The target was a PaaI family thioesterase from Tsuneonella.

Target sequence: MESLLTAYARSLGIRVAGESDGAPLLQIDFSSDVEGRPGAFHGGATAGLLETAGYAALRQRLRELGRDAALKPINITVEYLSAGLPQTSNARARIVRLGRRNANLVVEAWQSDTEKLIAMATMNVLIVDEE

Starting nanobody, numbered sequentially along the chain: QVQLQESGGGLVQAGGSLRLSCAASGGTLSNYFMGWFRQAPGKEREFVAASLPSVGFTYYADSVRGRFTISRDNAKNTVYLEMNSLKPEDTAVYYCAARRLTGGRLLDPDNYAFWGQGTQVTVSS

Here is the predicted structure of the unmutated complex.
Amino acid sequence: MESLLTAYARSLGIRVAGESDGAPLLQIDFSSDVEGRPGAFHGGATAGLLETAGYAALRQRLRELGRDAALKPINITVEYLSAGLPQTSNARARIVRLGRRNANLVVEAWQSDTEKLIAMATMNVLIVDEE
Amino acid sequence: QVQLQESGGGLVQAGGSLRLSCAASGGTLSNYFMGWFRQAPGKEREFVAASLPSVGFTYYADSVRGRFTISRDNAKNTVYLEMNSLKPEDTAVYYCAARRLTGGRLLDPDNYAFWGQGTQVTVSS
Repeated sequence: MESLLTAYARSLGIRVAGESDGAPLLQIDFSSDVEGRPGAFHGGATAGLLETAGYAALRQRLRELGRDAALKPINITVEYLSAGLPQTSNARARIVRLGRRNANLVVEAWQSDTEKLIAMATMNVLIVDEE
Repeated sequence: QVQLQESGGGLVQAGGSLRLSCAASGGTLSNYFMGWFRQAPGKEREFVAASLPSVGFTYYADSVRGRFTISRDNAKNTVYLEMNSLKPEDTAVYYCAARRLTGGRLLDPDNYAFWGQGTQVTVSS
């Protein structure tokens, strides 16, 4: 769990809050450090939460499969669906495809209602297997 | 090429239910976002719901959230839109569409490459 977060992720206040269906549940509390426009999460902080959830899920899955691999970004596309209000935000990733050299993920972010997303992302990740 | 065919539309009284089907042929749905859109006469096509069937991802427009549910039948390569508590405002031609996983916006019909022909849903008061 602790190895699922980078120093950057921790600097935003991101934490691992649990696990569901084999994927880490990530959380971030609202603070002035992640505020964009008054009363709302900065879009970059929301994107950081989404990306962190994606990497956390992929790292955990690779460890479960016994694959020792470096992960490198190819791209991320974020769609902002509703305002991130000043309350805790949650994110969870789903692995759409896990191949030998690439993974595709969809990541969801929400606050009080899991059915109403504040944002989502698709991620493409390059997998570089270690020896 | 992936081909999509909707069915299950019809006339229903307000408060009633219908289940629309979107059957795919010529390919699998595993790497496509499947979208449902609707168009009432004189209006622009609007987003209703989307899913990524392989992983259970779903997202609904606010106007239908809690009333509409997406499901799938893997054996039939088919996605369903179960519509409950129907209102006259739900009257429209309903389209299913497919968008590749990579690139694009979930809610934007212009980002969907494959479209069904549509099925009419009419909700009487």

All structures and effects on binding described here were computed, and none was measured.

## Variant 1: Arg105Phe

The first change, Arg105Phe, replaced a CDR3 arginine that only grazed target Glu79. The variant was far inferior to the starting design by the score, and it could not be placed reliably on the target. Despite so little direct contact, a positive charge near the acidic Glu79 may have mattered.

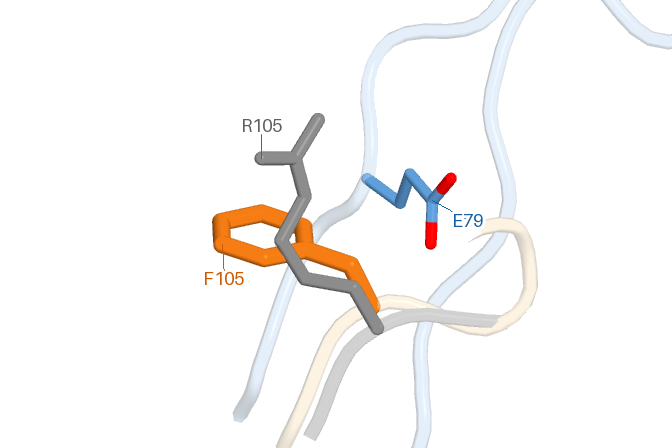
Arg105Phe near target Glu79, with the old side chain in gray, the new one in orange and the target in blue. Each close-up shows one of several predicted models, with close polar atoms joined by dashes; a bond that most other predictions lack is treated as absent in the text.

## Variant 2: Leu106Tyr

Leu106Tyr altered the next CDR3 residue, whose backbone hydrogen-bonded to target Glu79. The modelled interface deteriorated sharply from that of the starting design, and no dependable binding mode emerged. Tyrosine can make the same backbone bond, so its larger ring was the more probable difficulty.

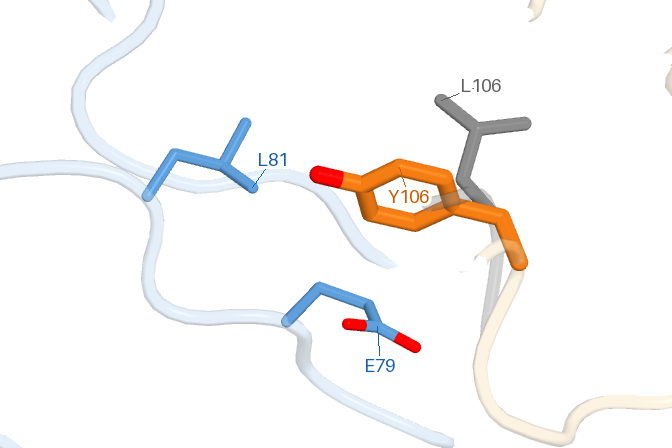
Leu106Tyr with target Glu79 and Leu81.

## Variant 3: Tyr59Ala and Arg105Gln

Tyr59Ala removed a CDR2 ring that lay against target Leu81 and Leu117, while Arg105Gln neutralized the side chain at the edge of target Glu79. By the score, the pair was greatly inferior to the starting design. The nanobody's position became uncertain, which could reflect the lost hydrophobic contact, the lost charge or both.

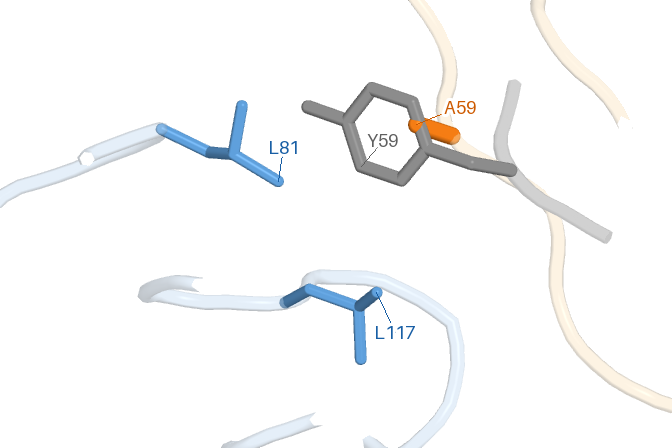
Tyr59Ala beside target Leu81 and Leu117.

## Variant 4: Leu101Ser and Thr102Pro

Leu101Ser and Thr102Pro were combined in CDR3, where the leucine had rested on target Val96 and Asn104 and the threonine had brushed target Asn124. The modelled interface deteriorated greatly, leaving the starting design as the running best.

In a shifted pose, binder Ser101 had no stable partner and Pro102 met target Thr77. Binder Tyr59 gained a hydrogen bond to the backbone of target Leu117, but binder Phe33 left target Thr122. Either the missing leucine or the proline's constraint on the loop might have been responsible.

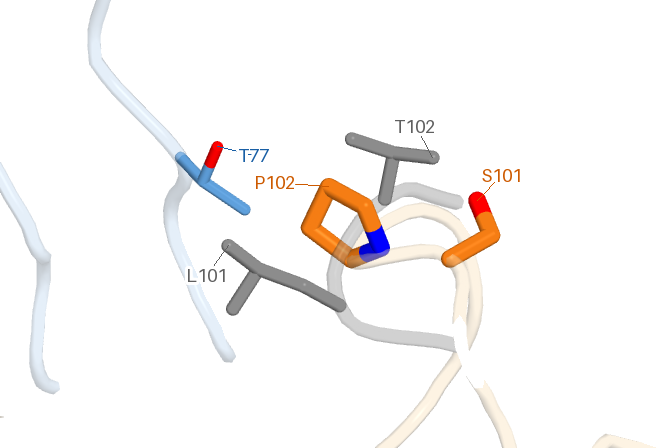
Leu101Ser and Thr102Pro with target Thr77, the old binder overlaid on the new pose.

## Variant 5: Leu52Glu and Thr102Arg

Leu52Glu put a charge in place of a CDR2 leucine that contacted target Val96 and Val106, and Thr102Arg added another where threonine had lightly touched target Asn124. This variant was far inferior to the starting design by the score and yielded no trustworthy pose. Burying a carboxylate against valines would be costly, although the arginine may also have contributed.

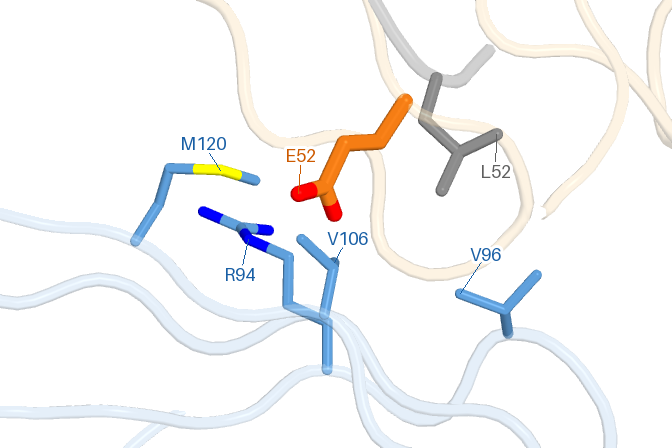
Leu52Glu with target Arg94, Val96, Val106 and Met120.

## Variant 6: Arg100Glu and Tyr112Trp

Arg100Glu and Tyr112Trp changed two CDR3 residues that had no consistent contact with the target. The variant was superior by the score and became the running best, with both changes carried forward.

Neither new side chain engaged the target steadily, but the pose moved. Binder Phe33 exchanged target Thr122 for Glu79, binder Val55 gave up packing against target Arg94 and gained Val106 and Thr122, and binder Leu52 left target Val106. An indirect effect on loop shape seemed plausible, though it could not be assigned to either change alone.

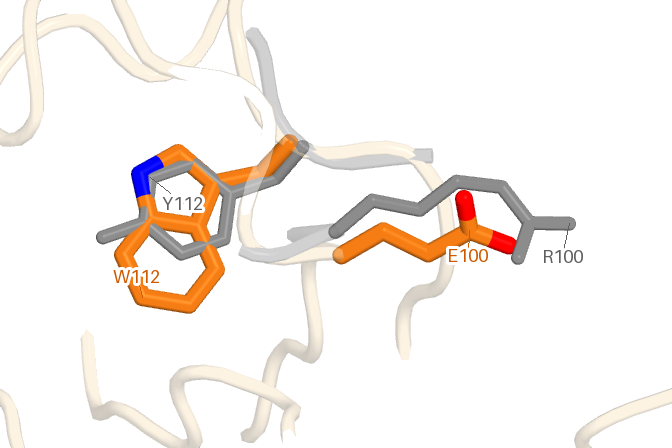
Arg100Glu and Tyr112Trp, with the old binder overlaid on the new pose and no target residue close enough to draw.

## Variant 7: Arg105Phe

Arg105Phe was tried again, now on the running best, where the arginine skimmed target Glu79 and Tyr80. The modelled interface deteriorated severely, again without a reliable placement. The same result in two backgrounds suggested that this position was poorly suited to an uncharged aromatic ring.

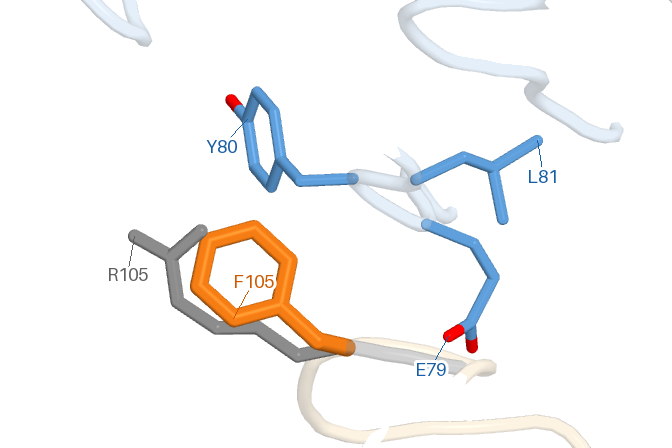
Arg105Phe with target Glu79, Tyr80 and Leu81.

## Variant 8: Pro53Glu

Pro53Glu replaced a CDR2 proline that made no lasting contact with the target. The modelled interface improved, and the change joined the running best. The glutamate found no steady partner either, so the contacts did not explain the gain. Freeing the backbone from the proline ring may have helped the loop to settle.

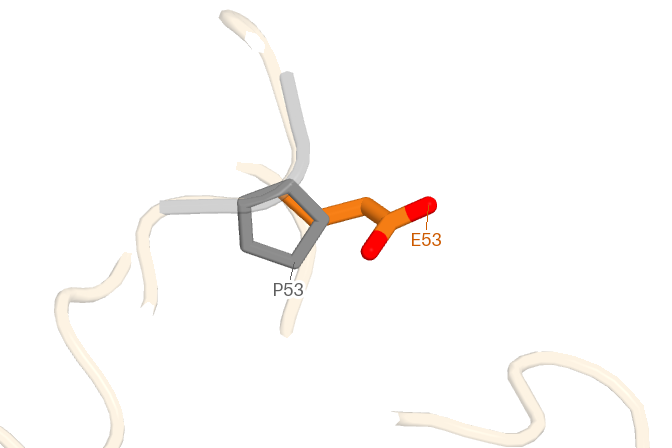
Pro53Glu, with no target residue near enough to be shown.

## Variant 9: Phe57Trp

Phe57Trp enlarged a CDR2 aromatic residue that sat against target Glu108, Leu117 and Met120. This variant proved superior by the score and took over as the running best.

Tryptophan kept those contacts, reached target Leu81 and Val106, and formed a hydrogen bond to target Glu108. The indole probably suited the site because it offered both a broad face for the hydrophobic patch and an NH donor for the neighbouring carboxylate.

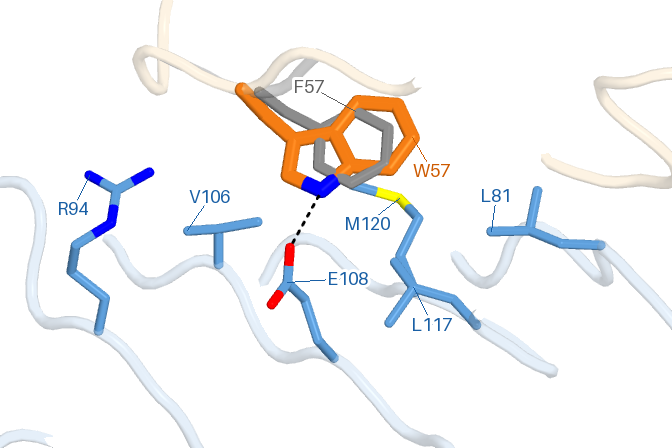
Phe57Trp among target Leu81, Arg94, Val106, Glu108, Leu117 and Met120.

## Variant 10: Thr102Leu

Thr102Leu altered a CDR3 threonine that by now lay in marginal contact with target Thr77 and Glu79. The result was far inferior to the running best by the score.

The leucine settled against target Asn124 and the pose shifted. Binder Phe33 lost target Glu79, and binder Val55 moved from target Val106 and Thr122 back to Arg94. Accommodating the larger hydrophobic side chain apparently cost the packing acquired in variant 6.

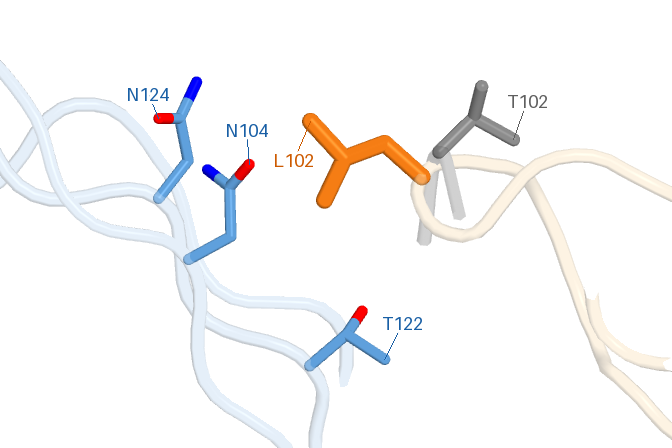
Thr102Leu with target Asn104, Thr122 and Asn124, the old binder overlaid on the new pose.

## Variant 11: Gly103Tyr

Gly103Tyr added a ring to a CDR3 glycine whose backbone hydrogen-bonded to target Glu79. The modelled interface deteriorated greatly, and the change was dropped.

The tyrosine made no stable contact, and the adjacent binder Gly104 lost its backbone hydrogen bonds to target Val78, Glu79 and Tyr80. Glycine permits backbone angles that other residues disfavor, and the loop probably needed that freedom to lie along this target strand.

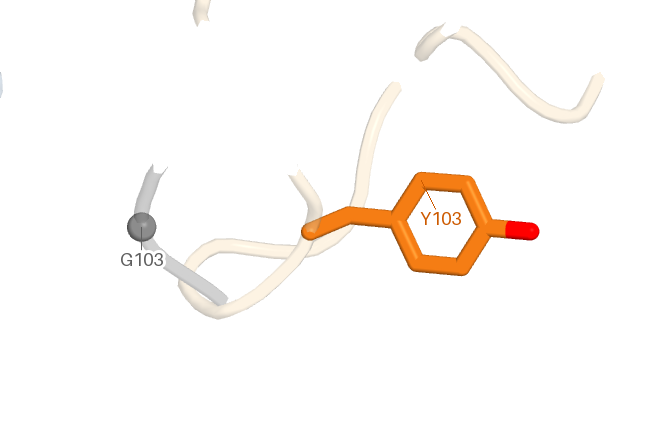
Gly103Tyr, with the old binder overlaid on the new pose and no target residue within drawing range.

## Variant 12: Ser54Thr

Ser54Thr added a methyl group to a CDR2 serine that just reached target Val96. The variant was about level with the running best by the score, and serine was retained. Threonine made the same faint contact, as might be expected of a conservative change at the periphery.

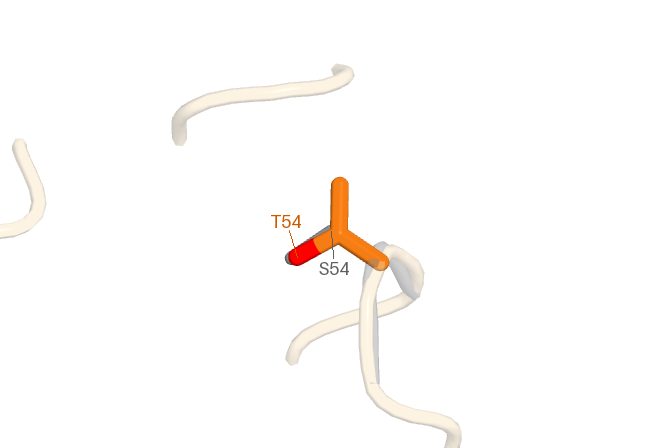
Ser54Thr, with no target residue close enough to draw.

## Variant 13: Arg105Lys

Arg105Lys substituted another basic residue for the arginine bordering target Glu79 and Tyr80. By the score, the variant was essentially equivalent, and the running best kept its arginine.

Lysine grazed the same residues. Binder Asp62 gained packing against target Lys116, while the backbone bond from binder Leu106 to target Glu79 disappeared. Set beside the phenylalanine variants, this suggested a preference for a flexible, positively charged side chain. The glutamine variant was consistent with that reading but had also carried Tyr59Ala.

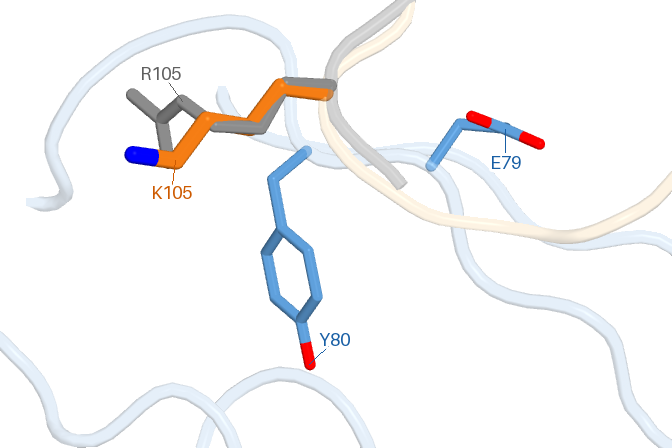
Arg105Lys next to target Glu79 and Tyr80.

## Variant 14: Phe33Tyr and Trp57His

Phe33Tyr added a hydroxyl to the CDR1 ring lying against target Glu79. Trp57His shrank the ring that covered target Leu81, Val106, Leu117 and Met120 and hydrogen-bonded to Glu108. Relative to the running best, the modelled interface deteriorated sharply, and no credible pose remained. Histidine was probably too small and polar for the patch, but a cost from the new hydroxyl could not be excluded.

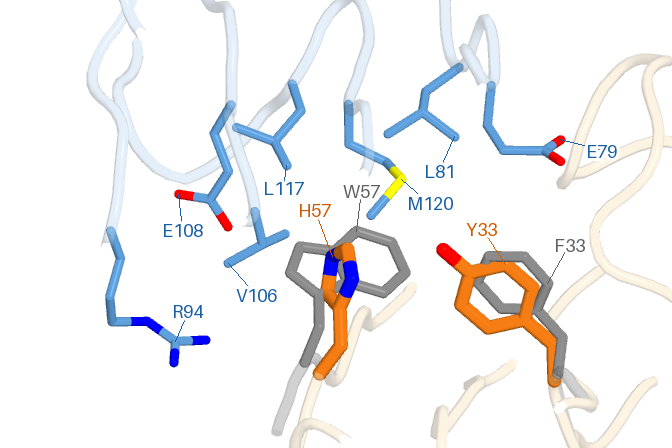
Trp57His and Phe33Tyr with target residues including Glu79, Leu81, Val106, Glu108, Leu117 and Met120.

## Variant 15: Gly56Tyr and Arg99Tyr

Gly56Tyr changed a CDR2 glycine whose backbone hydrogen-bonded to target Arg94, and Arg99Tyr replaced a CDR3 arginine that formed a salt bridge with target Glu79. Together they were far inferior to the running best by the score.

Binder Tyr56 scarcely reached target Arg94, and binder Tyr99 had no steady partner. As the pose shifted, binder Phe33 left target Glu79 and binder Val55 left target Val106 and Thr122. The loss of either polar interaction could have been the cause.

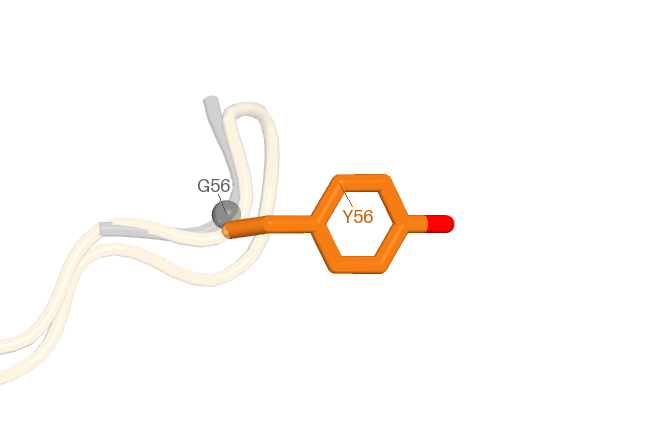
Gly56Tyr, with the old binder overlaid on the new pose and no target residue near enough to show.

## Variant 16: Arg99Leu

Arg99Leu changed only the arginine paired with target Glu79. The modelled interface deteriorated greatly, and the running best stood.

Leucine made no consistent contact, and the pose moved, with binder Phe33 passing from target Glu79 to Val106 and Thr122 as binder Val55 lost those two residues. This single change showed that replacing binder Arg99 could suffice for a large predicted loss, probably because its salt bridge held the nanobody in register.

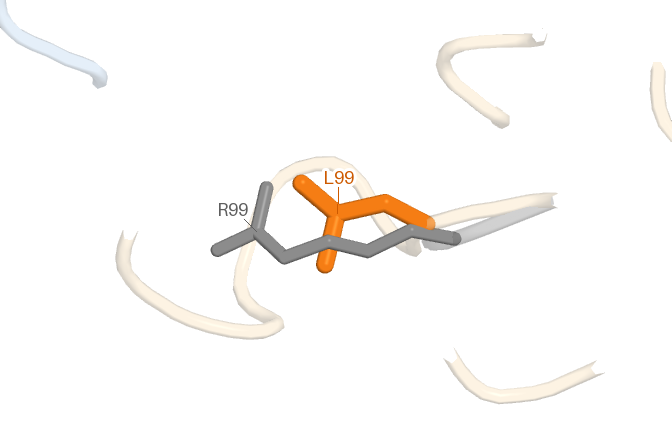
Arg99Leu, with the old binder overlaid on the new pose and no target residue close enough to draw.

## The final design

The best design overall was variant 9, which carried Pro53Glu, Phe57Trp, Arg100Glu and Tyr112Trp. It was far superior to the starting design by the score, and its interface was predicted with confidence.

Final sequence: QVQLQESGGGLVQAGGSLRLSCAASGGTLSNYFMGWFRQAPGKEREFVAASLESVGWTYYADSVRGRFTISRDNAKNTVYLEMNSLKPEDTAVYYCAARELTGGRLLDPDNWAFWGQGTQVTVSS

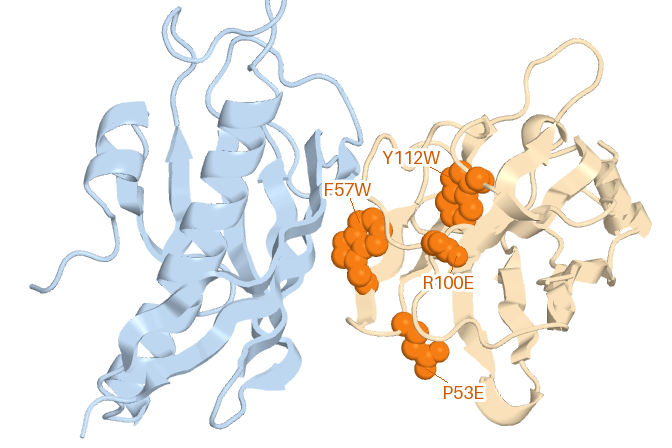
The whole final complex, with the target in pale blue, the binder in pale orange and the side chains that differ from the start as orange spheres.

The predictions favored large CDR2 aromatics over the target's hydrophobic patch of Leu81, Val106, Leu117 and Met120. Binder Trp57 spanned it and bonded to target Glu108, while binder Tyr59 covered target Leu81 and Leu117. Binder Val55, Leu106 and Leu107 added aliphatic packing, the backbones of binder Val55 and Gly56 bonded to target Arg94, and framework Asp62 and Arg65 formed salt bridges with target Lys116 and Glu115, respectively.

Around target Glu79, the favored binder had Arg99 for a salt bridge, Phe33 for packing, Gly103 and Gly104 for backbone bonds along the strand, and arginine or lysine at position 105. Away from direct contact, the predictions preferred binder Glu53 and the combination of Glu100 with Trp112.

The changes to avoid were uncharged replacements for binder Arg99, leucine at position 102, and aromatic rings at positions 103, 105 and 106. Smaller or more polar residues at binder positions 52, 57, 59 and 101 were also disfavored, although each was tested only alongside another change.